Interviewer: What surface does this minibinder cover?

Designer: A patch of strands and nearby loops on a bacterial head decoration protein. Every structure and binding outcome here is a computed prediction, not a measurement.

Interviewer: The target sequence is: MDLIAESEMNVTSVIPMEGGSTLVSEGNVGKYGKVFASHNLYSNSSVKNAGNFDGEARALMEDGTAVGASLQGVWKRDGAKITINSLDDASNGDQNYAVIEVDMIEMKSKVKVYAI

The starting binder is: MTEEEYKAFFRGRLRMLMRLADKGFSPEIVEALIFGMLRNIRGAGVSLEAVLELRDAYYEEMAKFEKRKAARQ

Predicted complex (target, then binder):
Amino acid sequence: MDLIAESEMNVTSVIPMEGGSTLVSEGNVGKYGKVFASHNLYSNSSVKNAGNFDGEARALMEDGTAVGASLQGVWKRDGAKITINSLDDASNGDQNYAVIEVDMIEMKSKVKVYAI
Amino acid sequence: MTEEEYKAFFRGRLRMLMRLADKGFSPEIVEALIFGMLRNIRGAGVSLEAVLELRDAYYEEMAKFEKRKAARQ
């Protein structure tokens, strides 16, 4: 698989709720420009510290082009670290796999995006 | 999301997952993504008929994948 972007994002909000939490992030992600994303992490009563998620991303590229993506996958937590494995289906036809390593103390994430 | 929209969404995700698997990506990550997709069906609020349809679609794609994998040997 081709790595097409590697960047750091800011986690700007963590919204706890019954059944899970939503992570809200923003940052520059390579060719996609400025990206805003939400990840709705669902708790699973039968598997602690892991679950599925869904989410949305919106990218504003340098030329003003807007791209949206629907995100789906799984998350796993080890202490303050959350790993998200995401299948991203973008409105421009791009289909990507993303690995996101979230540090909940620093409120930062490292994102690697691979073209499928 | 309507039930028909959900089925289309799920099948699209299944195709993406199978493409990822065909590239020989880590079996552990592929397995985790599979479990996430199957769990999503149960939480989607769709009819039993839709659940069975999508489960069968998954098994069909897995069988095709295993045949492709074996043929590479």

What does Phe25Met do in the binder's loop?

Designer: It is predicted to strengthen binding and becomes the parent, the design that further swaps build on. Methionine keeps target Tyr97 but leaves Met1, while binder Asn40 gains hydrogen bonds to target Asn52 and Phe53. A flexible side chain may let the binder settle better.

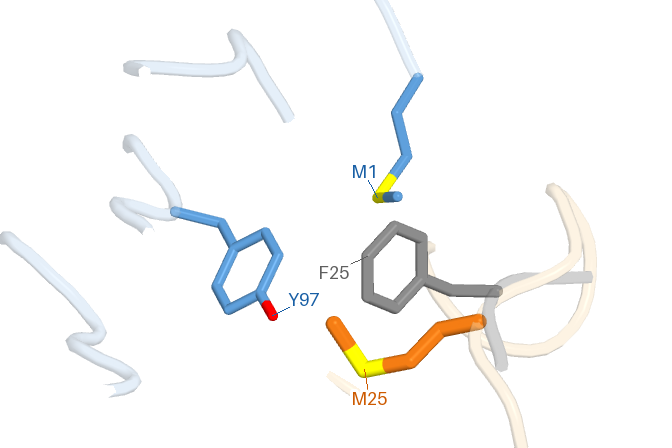
Phe25Met beside target Met1 and Tyr97, with the old side chain gray, the new one orange and target residues blue. Here and below, any dashes link polar atoms that lie close in one sampled model; the discussion ignores those that don't recur across predictions.

Interviewer: And Met16Tyr, in the first helix?

Designer: It comes out far behind in the prediction. Methionine lies against target Leu87, Gln95 and Ile116; with tyrosine, the binder cannot be placed reliably. The ring may be too bulky.

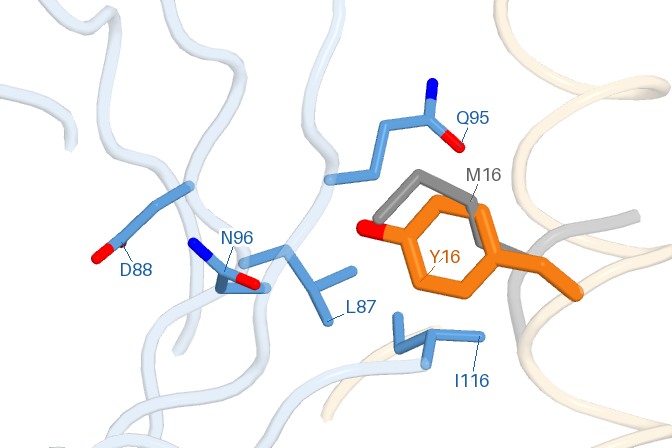
Met16Tyr near target Leu87, Gln95 and Ile116.

Interviewer: Met37Glu, in the second helix?

Designer: That is predicted to weaken binding. Both residues only graze target Gln72, but binder Arg13 loses its hydrogen bond to the target's Leu87 backbone. A charge may be unwelcome here.

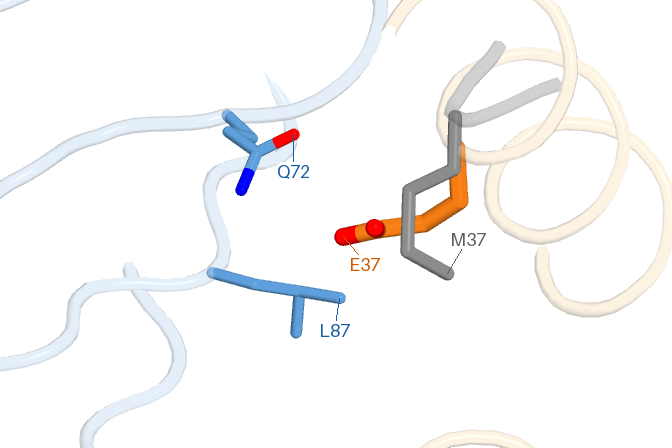
Met37Glu near target Gln72 and Leu87.

Interviewer: What about neighboring Gly36Glu?

Designer: The prediction puts it behind. Glutamate rests against target Asn52 and Val74, which glycine hardly reaches, but binder Leu17, Leu33 and Arg39 each lose packing. Making room for it may disturb their fit.

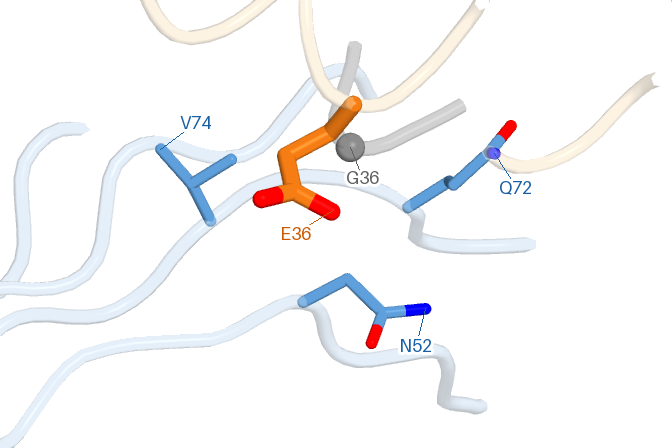
Gly36Glu near target Asn52 and Val74.

Interviewer: How does Leu33Pro fare?

Designer: It is predicted to weaken binding greatly. Leucine covers target Gly73, Asn85 and Leu87, whereas this variant has no dependable bound arrangement. Proline probably distorts the second helix.

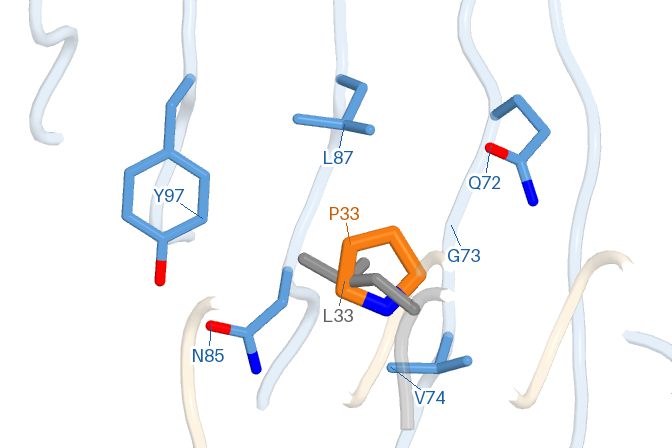
Leu33Pro laid onto the parent's pose, near target Gly73, Asn85 and Leu87.

Interviewer: And Leu33Gln?

Designer: It falls behind the parent in the prediction. Glutamine meets target Gly73 and Val74 and hydrogen-bonds to the Asn85 backbone, but leaves Leu87. That bond may not repay the cost of burying an amide.

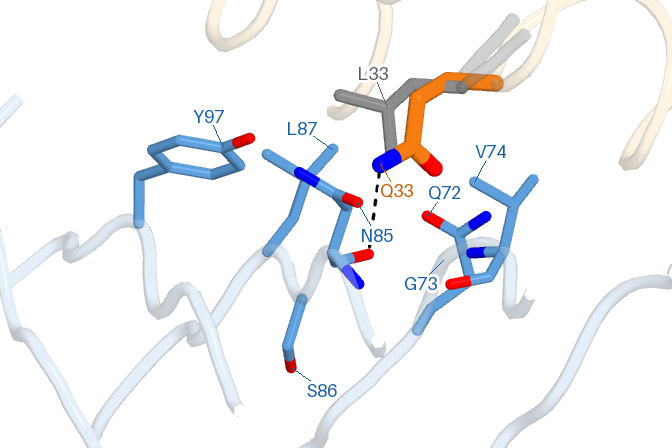
Leu33Gln near target Gly73, Val74 and Asn85.

Interviewer: What happens with Met16His?

Designer: Predicted binding weakens sharply. Methionine's fit against target Leu87, Gln95 and Ile116 gives way to an uncertain placement of the binder. As with tyrosine, a rigid ring with polar atoms seems unsuitable.

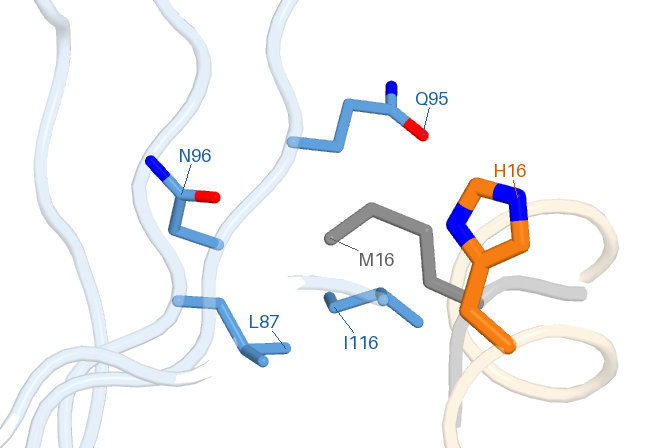
Met16His near target Leu87, Gln95 and Ile116.

Interviewer: Ala32Gly?

Designer: This variant comes out behind in the prediction. Either residue only brushes target Val74, though binder Met16 loses contact with target Leu87. Glycine may loosen the second helix.

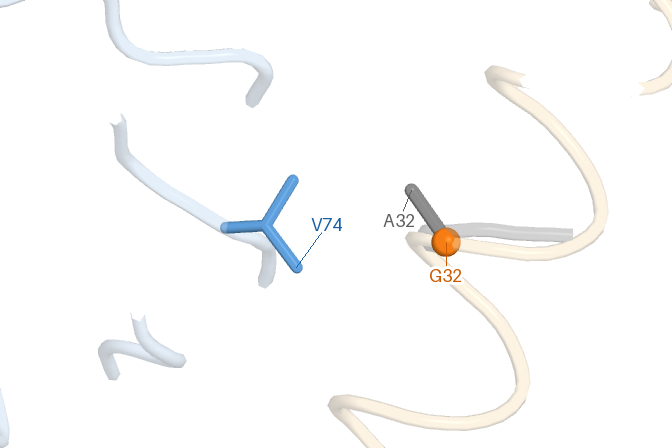
Ala32Gly beside target Val74.

Interviewer: What about Arg13Asn, in the first helix?

Designer: It is predicted to weaken binding. Asparagine still touches target Leu87 but lacks arginine's hydrogen bond to that backbone, perhaps because it is shorter. Binder Met16 also slips off Leu87.

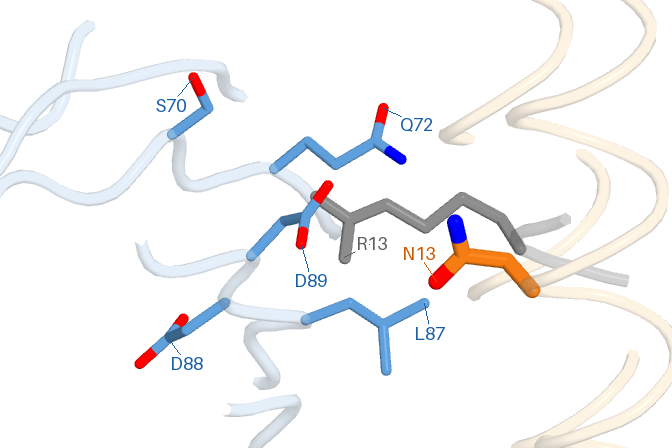
Arg13Asn near target Ser70, Gln72 and Leu87.

Interviewer: And Met37Ile?

Designer: It comes out far ahead in the prediction and joins Phe25Met in the parent. Isoleucine only skims target Gln72, as methionine does, and now Leu87, so direct contact explains little. Elsewhere, binder Lys23 gains a salt bridge to target Asp2 and binder Arg19 meets target Ile116, though some Leu87 contacts disappear. A compact hydrophobic residue may seat the helices better.

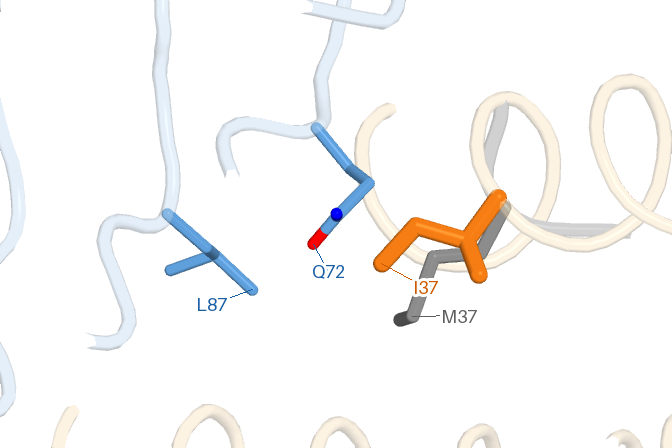
Met37Ile near target Gln72 and Leu87.

Interviewer: How about Leu17Lys, in the first helix?

Designer: A large weakening of binding is predicted. Leucine sits against target Leu87, and with lysine no convincing complex emerges. Burying a charge at this hydrophobic contact is probably costly.

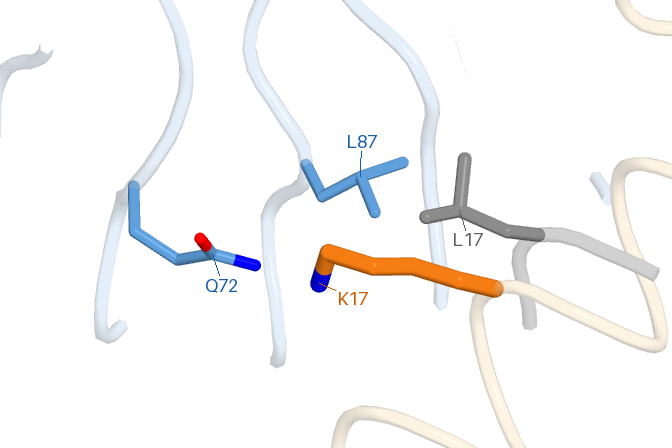
Leu17Lys near target Gln72 and Leu87.

Interviewer: Arg19Phe, further along that helix?

Designer: The prediction leaves it far behind. Arginine hydrogen-bonds to target Gln95 and the backbone of Ile116, the chain's end, while phenylalanine holds no lasting contact. Binder Met16 and Leu20 also lose packing, suggesting that arginine anchors this stretch.

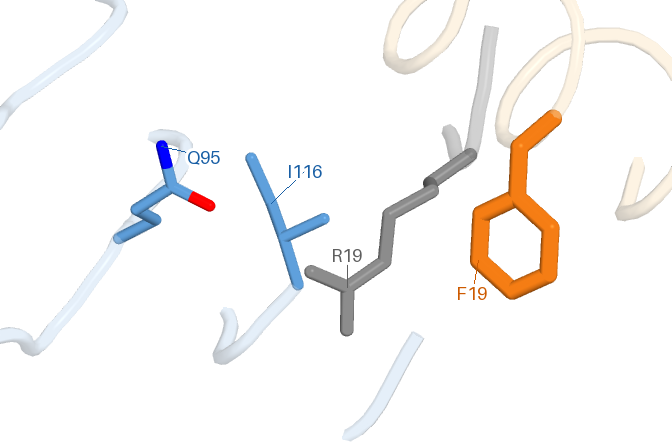
Arg19Phe near target Gln95 and Ile116.

Interviewer: What does Arg13Asp do?

Designer: It is predicted to weaken binding. Aspartate keeps the current parent's hydrogen bond to target Gln72 but loses arginine's salt bridge to target Asp89. The two acids may repel each other.

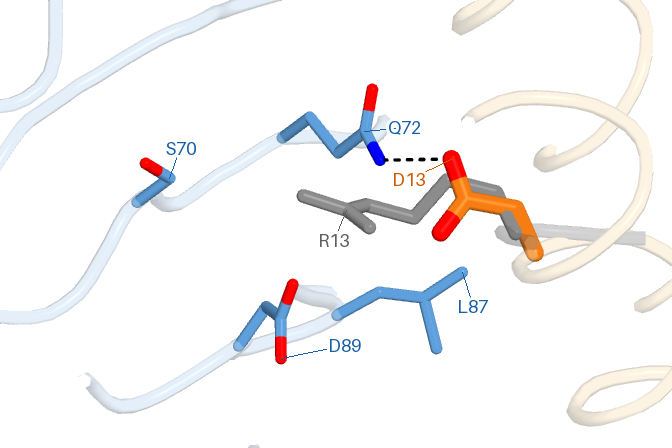
Arg13Asp near target Gln72 and Asp89.

Interviewer: And Arg13Tyr?

Designer: It comes out about level in the prediction, so arginine stays. Tyrosine gives up the salt bridge but hydrogen-bonds to target Ser70 and lies across Gln72, Leu87 and Asp89, which apparently compensates.

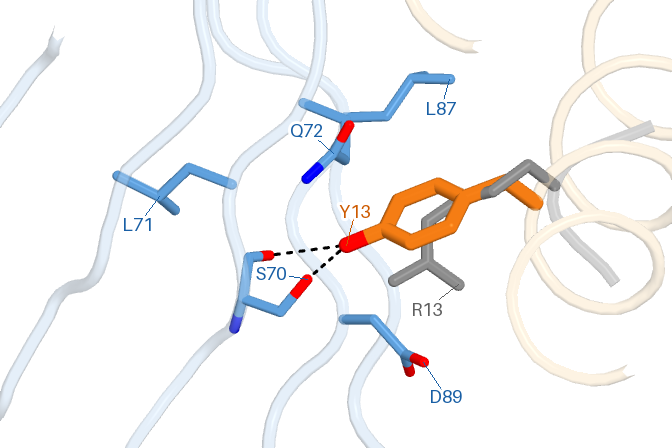
Arg13Tyr near target Ser70, Gln72, Leu87 and Asp89.

Interviewer: Phe9Met, a helical turn earlier?

Designer: This swap is predicted to strengthen binding and is carried forward. Both residues contact target Gln72, but binder Arg13 shifts, trading its salt bridge with target Asp89 for hydrogen bonds to Ser70. The slimmer methionine may give it room.

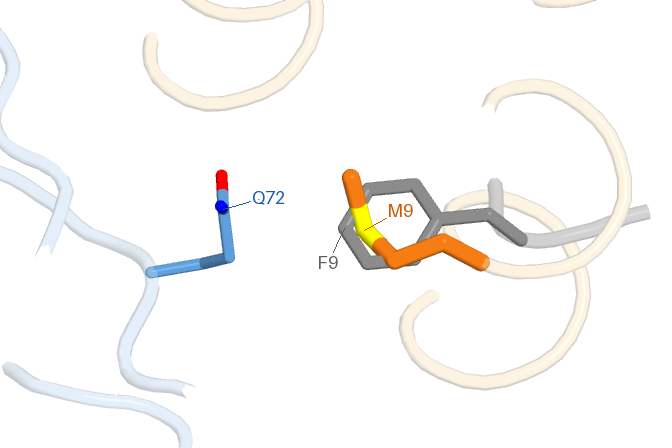
Phe9Met beside target Gln72.

Interviewer: What about Ile34Ala, in the second helix?

Designer: It lands behind in the prediction. Neither residue steadily touches the target, yet binder Met9 loses target Gln72, and binder Leu17 loses target Leu87. Isoleucine may support the binder's own fold.

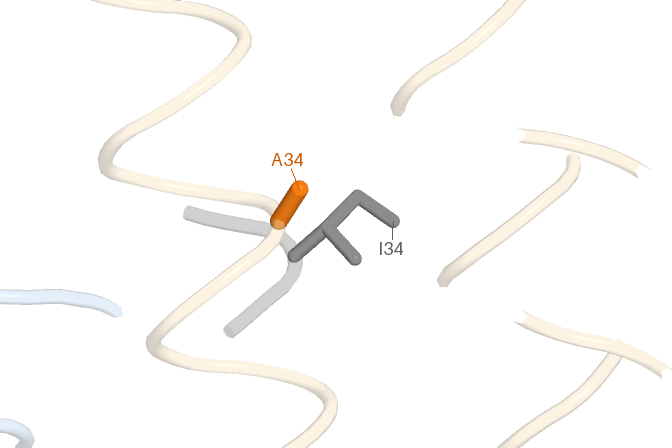
Ile34Ala, with no target residue close enough to draw.

Interviewer: And Leu33Gln on the current parent?

Designer: Here it is predicted to weaken binding greatly. Glutamine again bonds to the target's Asn85 backbone and now touches Leu87, but leucine's packing against Gly73, Val74 and Asn85 is gone. On both parents, this site seems to prefer a hydrophobic residue.

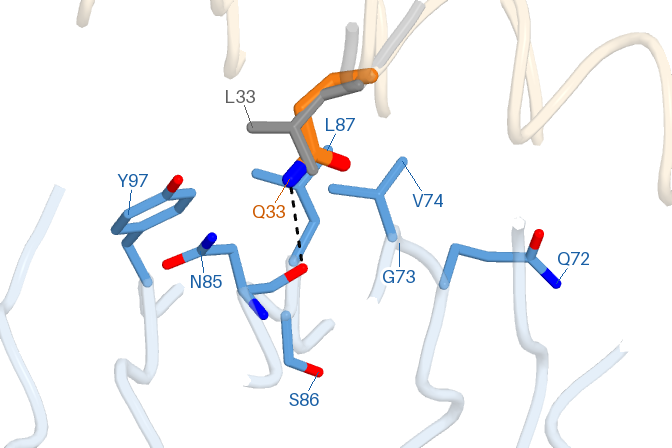
Leu33Gln near target Gly73, Val74, Asn85 and Leu87.

Interviewer: Which variant leads overall?

Designer: Phe9Met+Phe25Met+Met37Ile, which comes out far ahead of the start in the prediction, with a confidently modelled interface. Its sequence is: MTEEEYKAMFRGRLRMLMRLADKGMSPEIVEALIFGILRNIRGAGVSLEAVLELRDAYYEEMAKFEKRKAARQ

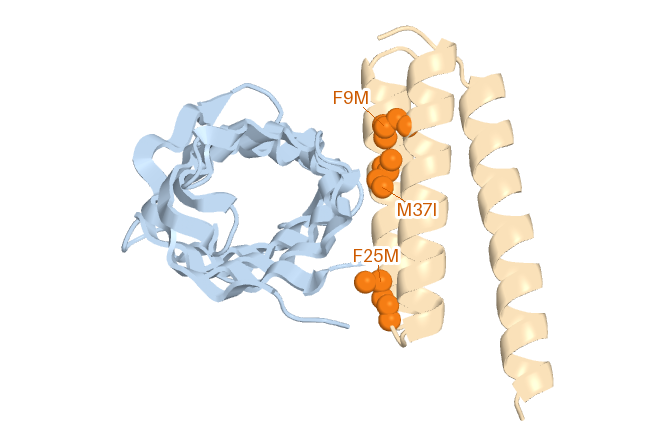
The final complex, with the target pale blue, the binder pale orange and the Phe9Met+Phe25Met+Met37Ile side chains as orange spheres.

Interviewer: So what does this target want from a binder?

Designer: The predictions favor a hydrophobic, non-aromatic center: binder Met16 and Leu17 on target Leu87, binder Leu33 over target Gly73, Val74 and Asn85, and binder Met25 and Met9 on target Tyr97 and Gln72, respectively. They also favor isoleucine at binder positions 34 and 37, possibly for shaping the helical pair.

Around that center, they favor long side chains that hydrogen-bond: binder Arg19 toward target Gln95, and arginine or tyrosine at binder position 13 toward target Ser70. The binder's Leu20, Arg39 and Asn40 also make contact, though no swap tests them.

They disfavor rings at binder positions 16 and 19, charged swaps at 17, 36 and 37, short polar residues at 13, glutamine at 33, and helix-breaking glycine at 32 or proline at 33.